Mutants of a minibinder against omega-amidase YafV

The target was omega-amidase YafV from Gammaproteobacteria.

Target sequence: MHYKRSLVRLTAFLLVEPGGTVHFYDKRHLFRMADEHLHYKAGNARVIVEWRGWRILPLVCYDLRFPVWSRNLNDYDLAIYVANWPAPRSLHWQALLTARAIENQAYVAGCNRVGSDGNGCHYRGDSRVINPQGEIIATADAHQATRIDAELSMVALREYREKFPAWRDADEFRLW

Starting binder sequence: DPLALRGYLAPEYPSDDPDLEEYDVLQSVRLSPANPDGDDDPDRTTATARSAAEAEIVRQPKQ

A model of the two together, with the target as the first chain:
């Protein structure tokens, strides 16, 4: 049986480089209330991709609720969340994305679907890009299947981190 | 050279092709140089996010 447990991948973030190399990040946190844990296996490792001097951390949906997984170990400059985040919890989407940018002193891009799925769940998007200070620098109007563009500056990021080096006071921790 | 980042949910069933996996893609984020036609400045990057209502199915070789 080709769909046996050993062939199942969870919700994955696919990153494709210009040369065709593909990186996969498997969602760490399964949404048990939707029975994901019955059908999928959780990922166990972060993936950080370097591109043109930028260090990029891809994350998926429910991962956004768990700050320890994304705590910046001075190893990323941009976190990207992709999600099917339901409209009734849009406040959590917006607030948590901002918090992650602030606490990790990193750019955050959140990209959320719009429309409705086959189960009648509605999605309003609210995709956005947030700078390390927590300011929204690009946002889509709610419910619009659309494109947003934001310019990111490594110079601005480095200057902010030098001016406010909060990362030096961070706790050490381990994940099991 | 742009970097394409694509988000997806794992398909409910594996692909019929044993060497491929299928992914439903409703989100993508692309990173590209801020000025592709002029002076290249690696410190400046444009992030483009696209969100959709209907999935694109993407097939990739298994790792």
């Amino acid at each position: 049986m080709h769909y046996k447990r050993s062939l199942v991948r969870l919700t994955a973030f696919l990153l494709v480089e210009p040369g065709g190399t593909v990186h996969f990040y498997d969602k760490r946190h399964l949404f048990r209330m939707a029975d994901e844990h019955l059908h999928y296996k959780a990922g166990n490792a972060r993936v950080i991709v370097e591109w043109r001097g930028w260090r990029i951390l891809p994350l998926v949906c429910y991962d956004l609720r768990f700050p320890v997984w994304s705590r910046n170990l001075n190893d990323y400059d941009l976190a990207i969340y992709v999600a099917n985040w339901p409209a009734p919890r849009s406040l959590h989407w917006q607030a948590l994305l901002t918090a992650r940018a602030i606490e990790n002193q990193a750019y955050v891009a959140g990209c959320n679907r719009v429309g409705s799925d086959g189960n009648g769940c509605h999605y309003r998007g609210d995709s956005r890009v947030i700078n390390p200070q927590g300011e929204i620098i690009a946002t889509a109007d709610a419910h619009q299947a659309t494109r947003i563009d934001a310019e990111l500056s490594m110079v601005a990021l480095r200057e902010y981190r030098e001016k406010f080096p909060a990362w030096r006071d961070a706790d050490e921790f381990r994940l099991w | 050279d742009p970097l394409a980042l694509r988000g997806y949910l794992a398909p409910e069933y594996p692909s019929d092709d044993p060497d491929l996996e299928e992914y439903d893609v409703l989100q993508s984020v692309r990173l590209s140089p801020a000025n592709p036609d002029g002076d290249d400045d690696p410190d400046r990057t444009t992030a483009t996010a696209r969100s959709a209502a209907e999935a694109e199915i993407v097939r990739q070789p298994k790792q």

All structures and binding effects described here were predicted by computation, and none was measured.

The G7P mutation replaced a glycine in the binder's first strand that only grazed target Ala12 and Val82. It was predicted to be harmless, and the starting design remained the current lead. Proline made similarly faint contacts, while binder Leu9 lost touch with target Asn84. The ring apparently fitted without adding useful packing.

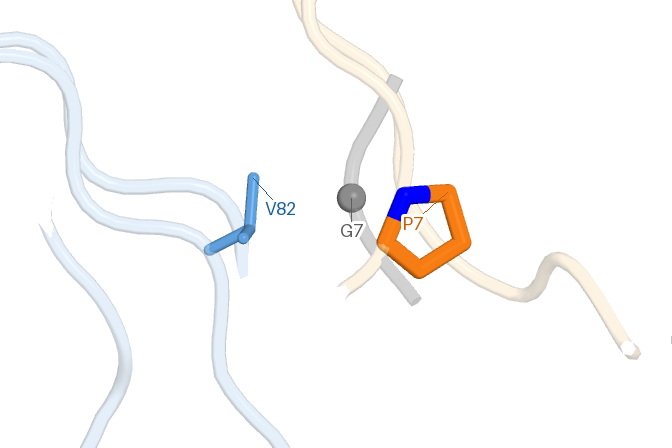
G7P beside target Val82, with the old side chain in gray, the new one in orange and target residues in blue. Each close-up shows one of several predicted models, with close polar atoms joined by dashes; the discussion ignores those that don't recur across predictions.

In mutant D41L, leucine replaced a loop aspartate at the fringe of target Arg52. Predicted affinity fell sharply, and the mutation was dropped. The binder could not be placed reliably on the target. The sparse original contact did not explain so large an effect, although the aspartate may have supported the loop's shape.

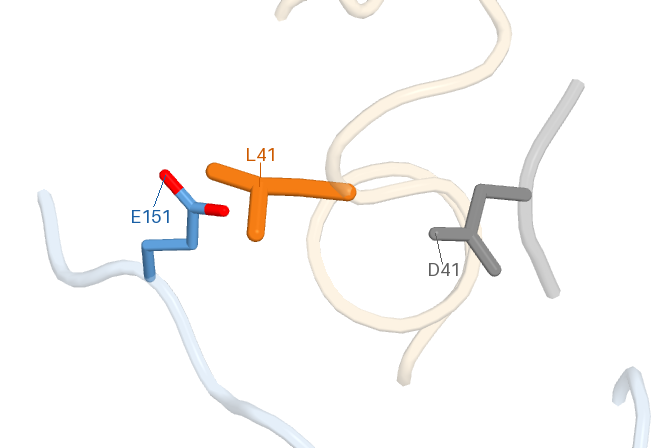
D41L overlaid on the earlier design's pose, near target Glu151.

P11T exchanged a first-strand proline that had only slight contact with target Tyr40. The modelled interaction got stronger, and this mutant became the current lead. The new threonine hydrogen-bonded to the target's own Thr11, and binder Leu5 gained packing against target Glu17 and Trp51, although some packing was lost elsewhere. Threonine suits a strand and restores the backbone NH that proline lacks, which probably helped this segment settle along the target.

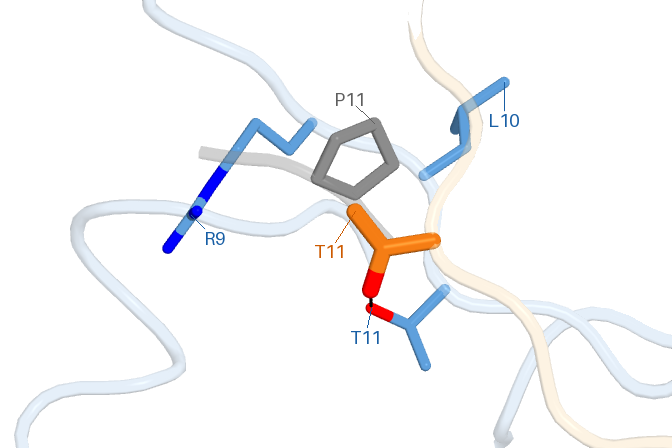
P11T with target Arg9, Leu10 and Thr11.

R6Y/S51D altered first-strand Arg6 and fourth-strand Ser51, whose backbones paired with target Val16 and Thr146, respectively. The combination was computed to be unfavorable and was not kept. Both pairings survived and binder Asp51 added hydrogen bonds to target Ser127 and Thr146, but binder Gln63 lost contact with target Val22. Partly burying a carboxylate may have cost more than these bonds returned, though neither mutation was tested alone.

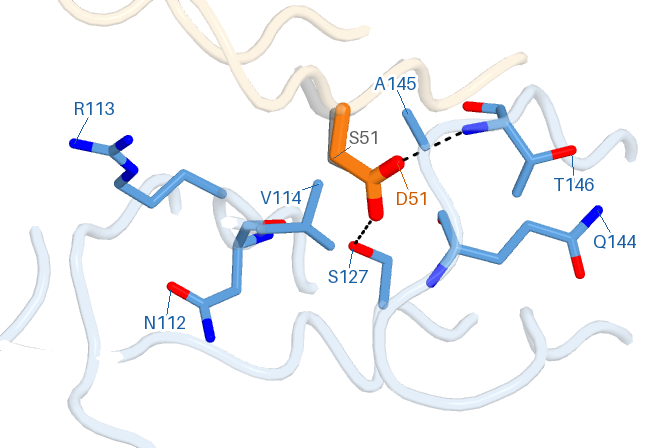
S51D among target residues including Val114, Ser127 and Thr146.

Binder Pro42, a loop residue whose backbone hydrogen-bonded to target Trp54, was changed in P42W. This was predicted to be severely damaging, and the current lead stood. No dependable binding arrangement emerged. The loop may have needed proline's restricted geometry or lacked room for an indole ring.

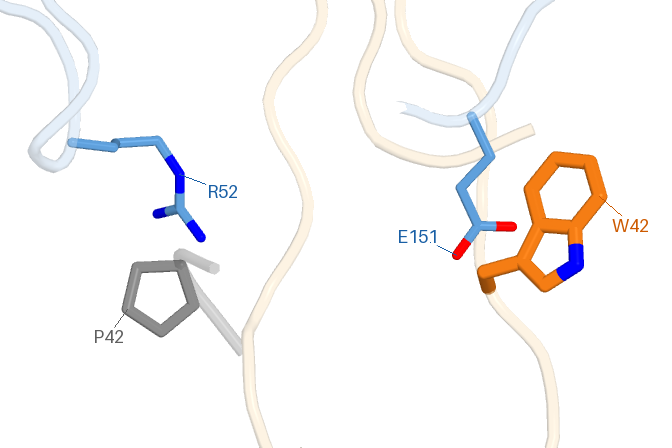
P42W superimposed on the earlier design's pose, with target Arg52 and Glu151.

L9W enlarged a first-strand leucine that rested against target Thr11, Val60, Val82 and Ala83. Predicted affinity hardly moved, so leucine was retained. Tryptophan covered much the same patch, hydrogen-bonded to target Thr11 and also reached Ala12 and Asn84. The site seemed to accept a larger hydrophobic group without rewarding it.

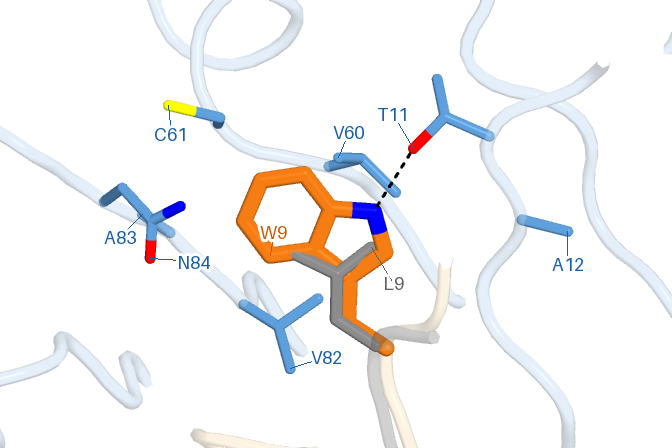
L9W with target residues including Thr11, Val60, Val82 and Asn84.

Mutant P33W/A47H changed third-strand Pro33, which lay against target Arg52, and fourth-strand Ala47, which paired with the backbone of target Ala150 and touched Leu152. It was computed to be highly unfavorable and was discarded. The resulting complex was too uncertain for contacts to be assigned. Either bulky replacement could have crowded the interface.

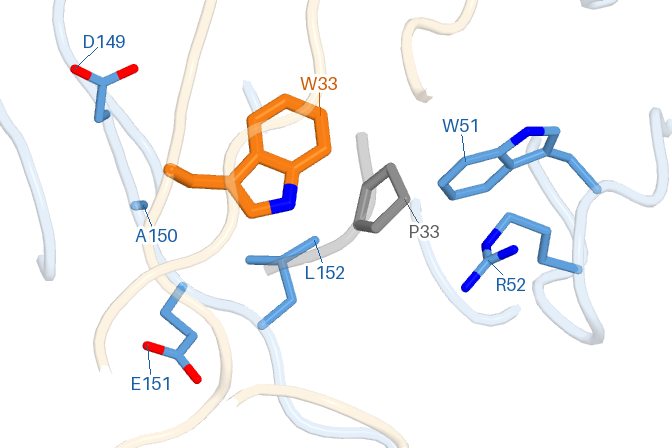
P33W laid onto the earlier design's pose, with target residues including Trp51, Arg52 and Leu152.

In A49Q's absence of any polar group, alanine is a compact fit for a strand surface, and A49W/Q63Y replaced such a residue along with terminal Gln63. Binder Ala49, in the fourth strand, touched target Cys111 and paired with Ile148, while Gln63 touched target Val22. The modelled interaction got much weaker, and neither mutation was kept. Binder Trp49 additionally reached target Ala109 and Val129, but Tyr63 found no stable partner and binder Ala52 lost its backbone pairing with target Val114. The indole may have lifted the strand, although the mutations' effects were not separated.

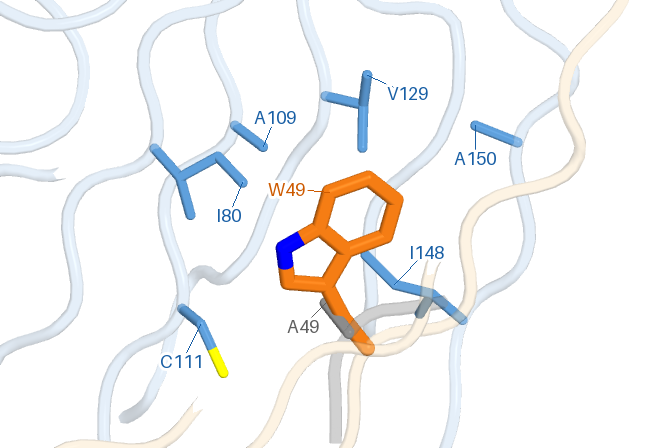
A49W among target residues including Ala109, Cys111, Val129 and Ile148.

Q60I replaced a fifth-strand glutamine that just brushed target Val16. Predicted affinity rose, and the mutation joined P11T in the current lead. Isoleucine lay loosely beside target Leu14, Val16 and Val22, while binder Gln27 lost packing with target Val82. A nonpolar side chain plausibly suited this hydrophobic patch, but such light contacts explained the gain only partly.

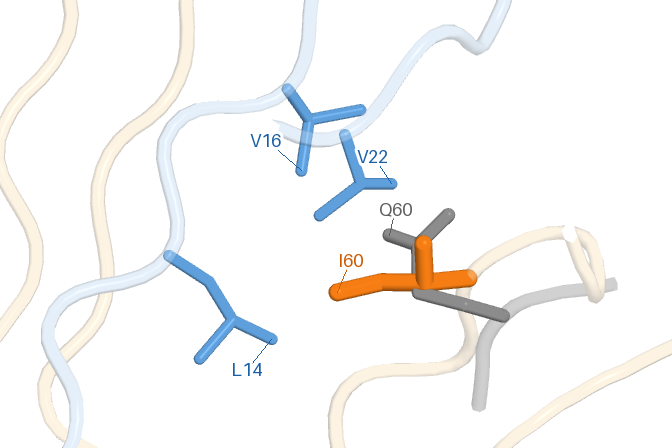
Q60I with target Leu14, Val16 and Val22.

P2W/Y8I altered loop residue Pro2, marginally in contact with target Pro18, and first-strand Tyr8, which paired with the backbone of target Leu14 and leaned on Val16. The mutant was predicted to be harmful to binding and was set aside. Binder Trp2 packed against target Pro18, but Ile8 kept only glancing contacts. The lost backbone pairing was a likely cause, though it could not be assigned to either mutation alone.

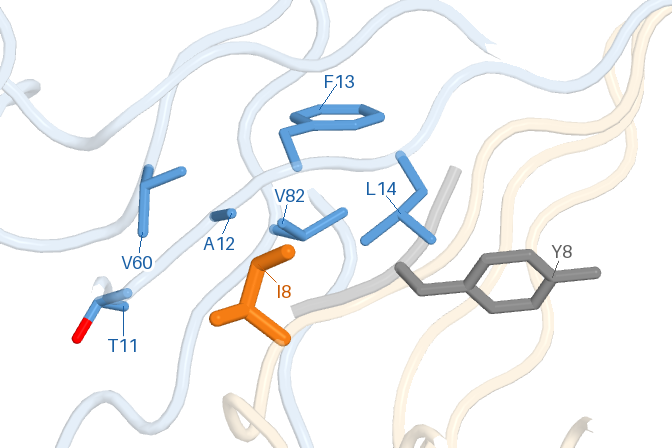
Y8I with the old binder laid onto the new pose, near target residues including Ala12, Phe13, Leu14 and Val82.

Third-strand Gln27, mutated in Q27D, hydrogen-bonded to target Ala83 and Asn84 and lay against Cys111, Asn112 and Arg113. The change was predicted to be tolerated but was not adopted. Aspartate kept the packing and bonded instead to the backbone of target Arg113, which may have offset the lost hydrogen bonds.

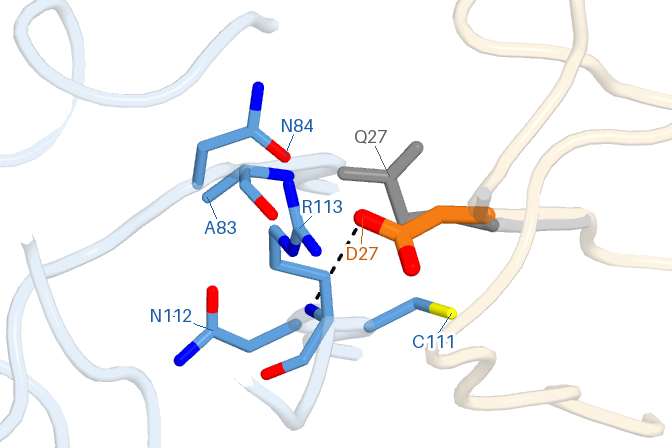
Q27D with target Ala83, Asn84, Cys111, Asn112 and Arg113.

Q63M replaced the terminal glutamine, which in the current lead touched target Val22 and hydrogen-bonded to the backbones of Gly20 and Val22. Predicted affinity fell, so glutamine stayed. Methionine merely skimmed this stretch, probably because it lacked the amide needed for those bonds.

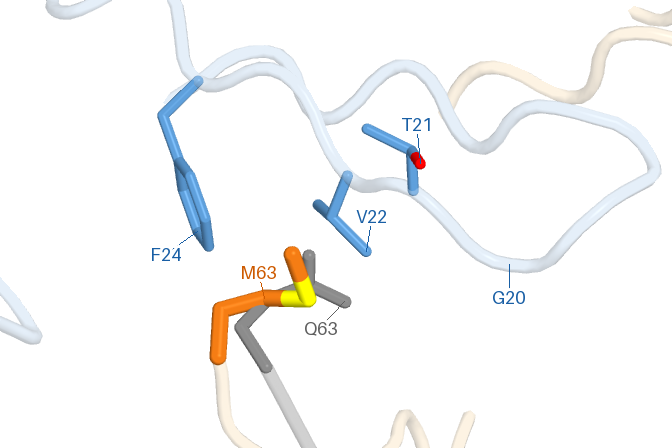
Q63M beside target Gly20, Thr21, Val22 and Phe24.

T45A/A53W made changes at opposite ends of the fourth strand. Binder Thr45 contacted target Trp51, hydrogen-bonded to Trp54 and paired with Leu152, while the binder's loop residue Ala53 touched target Val114 and bonded through its backbone to Arg113. The pair was predicted to be advantageous and entered the current lead. Ala45 lost the bond to target Trp54 but kept its packing and pairing, and Trp53 spread across target Val114, Gly115, His143, Gln144 and Ala145. Farther away, binder Glu12 and Asp24 gained a hydrogen bond and a salt bridge, respectively, with target Arg9. The broad aromatic contact may have contributed, but neither mutation was isolated.

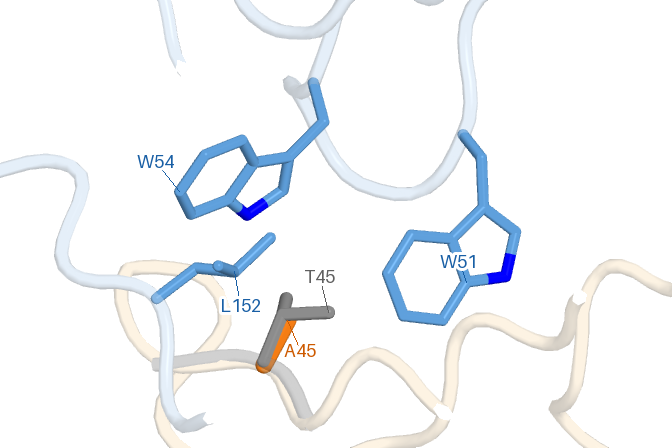
T45A with target Trp51, Trp54 and Leu152.

R6L/D43F changed binder Arg6, paired with target Val16, and loop residue Asp43, which paired with target Met154, touched Val155 and formed a salt bridge with Arg158. The modelled interaction got weaker, leaving the current lead in place. Leu6 kept its pairing, but Phe43 moved to target Trp51, Arg52 and Trp54, and the binder shifted, losing polar contacts with target Arg9 and Thr11. Removal of the acidic anchor may have allowed the shift, although a role for Arg6 could not be excluded.

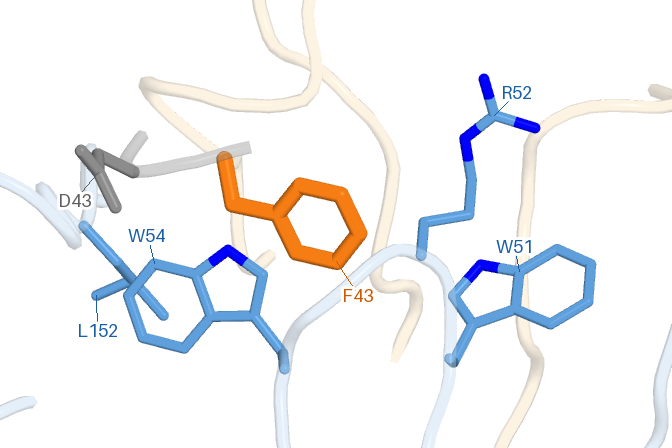
D43F with the old binder laid onto the new pose, beside target Trp51, Arg52, Trp54 and Leu152.

In T48R, arginine replaced a fourth-strand threonine that lay against target Arg147 and hydrogen-bonded to Asp149. The mutation was computed to be unfavorable and was dropped. Binder Arg48 formed a salt bridge with target Asp149 but also approached Arg147, and binder Glu12 lost contacts with target Arg9 and Leu10. Repulsion between the arginines may have outweighed the new ion pair.

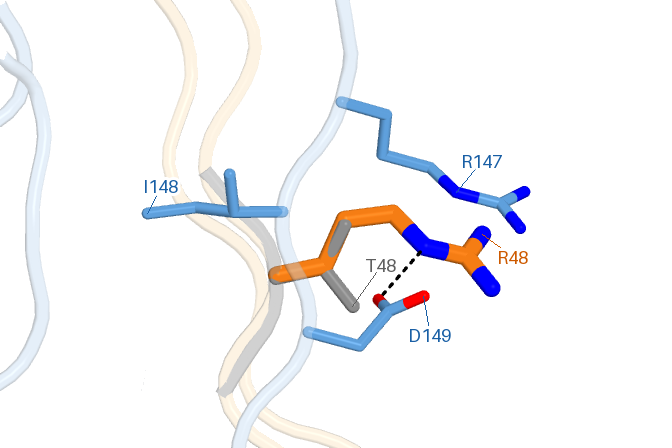
T48R with target Arg147, Ile148 and Asp149.

Y8M replaced the tyrosine that paired with target Leu14 and rested on Val16. Predicted affinity was essentially unchanged, and tyrosine was retained. Methionine gave up the Val16 contact but preserved the backbone hydrogen bond. Together with P2W/Y8I, this suggested that strand pairing mattered more here than the aromatic ring.

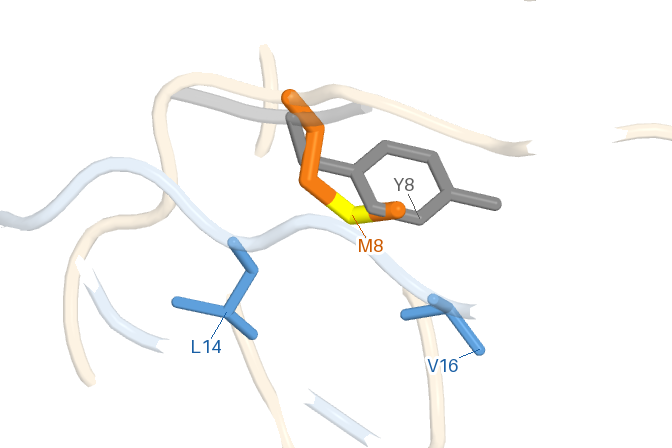
Y8M beside target Leu14 and Val16.

A49Q lengthened the fourth-strand alanine facing target Cys111 and Ile148. It was predicted to be damaging and was not carried forward. Glutamine kept those contacts and added hydrogen bonds to the backbones of target Cys111 and Arg128, so lost contacts did not account for the result. As with the tryptophan-containing mutant, a larger side chain may have strained a site suited to alanine.

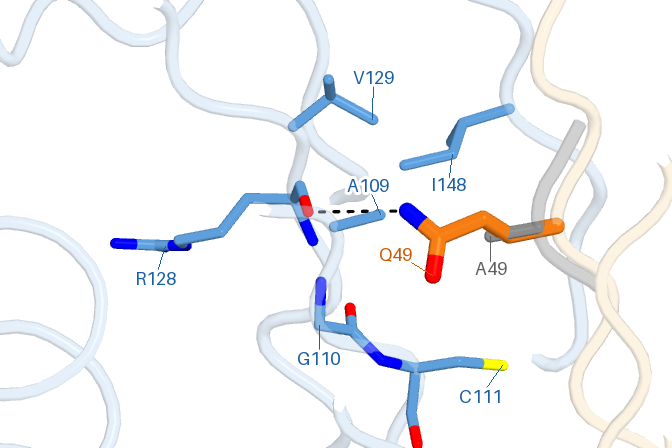
A49Q among target residues including Cys111, Arg128 and Ile148.

The best design overall carried P11T/T45A/A53W/Q60I. Its modelled interaction was much stronger than that of the starting design, and its interface was predicted with confidence.

Final binder sequence: DPLALRGYLATEYPSDDPDLEEYDVLQSVRLSPANPDGDDDPDRATATARSAWEAEIVRIPKQ

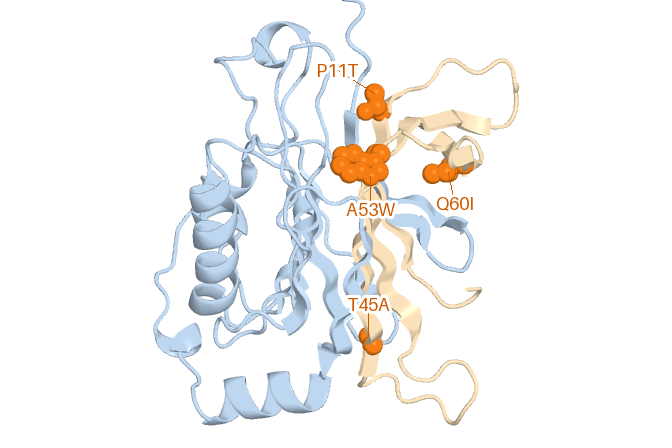
The final complex, with the target in pale blue, the binder in pale orange and side chains that differ from the start as orange spheres.

Overall, the predictions favored a binder whose first strand paired with the target backbone from Leu10 to Val16, and whose fourth strand and preceding loop paired from Thr146 to Met154. Hydrophobic binder residues Leu5, Leu9, Val29 and Leu31 covered a target surface that included Trp51, Ile56, Ile80 and Val82. On the binder, the preferred side chains were threonine at 11, nonpolar isoleucine at 60, small alanine at 49, polar glutamine at 63, and alanine at 45 combined with tryptophan at 53. Positions 7, 8, 9 and 27 each tolerated a substitution without gain.

The predictions also favored preserving the binder's Asp41, Pro42 and Asp43 loop, with its acidic group facing target Arg158. They argued against bulk at binder position 49 or at 33 and 47 together, positive charge at 48 beside target Arg147, and changes that disrupted backbone pairing, even when these added side-chain contacts.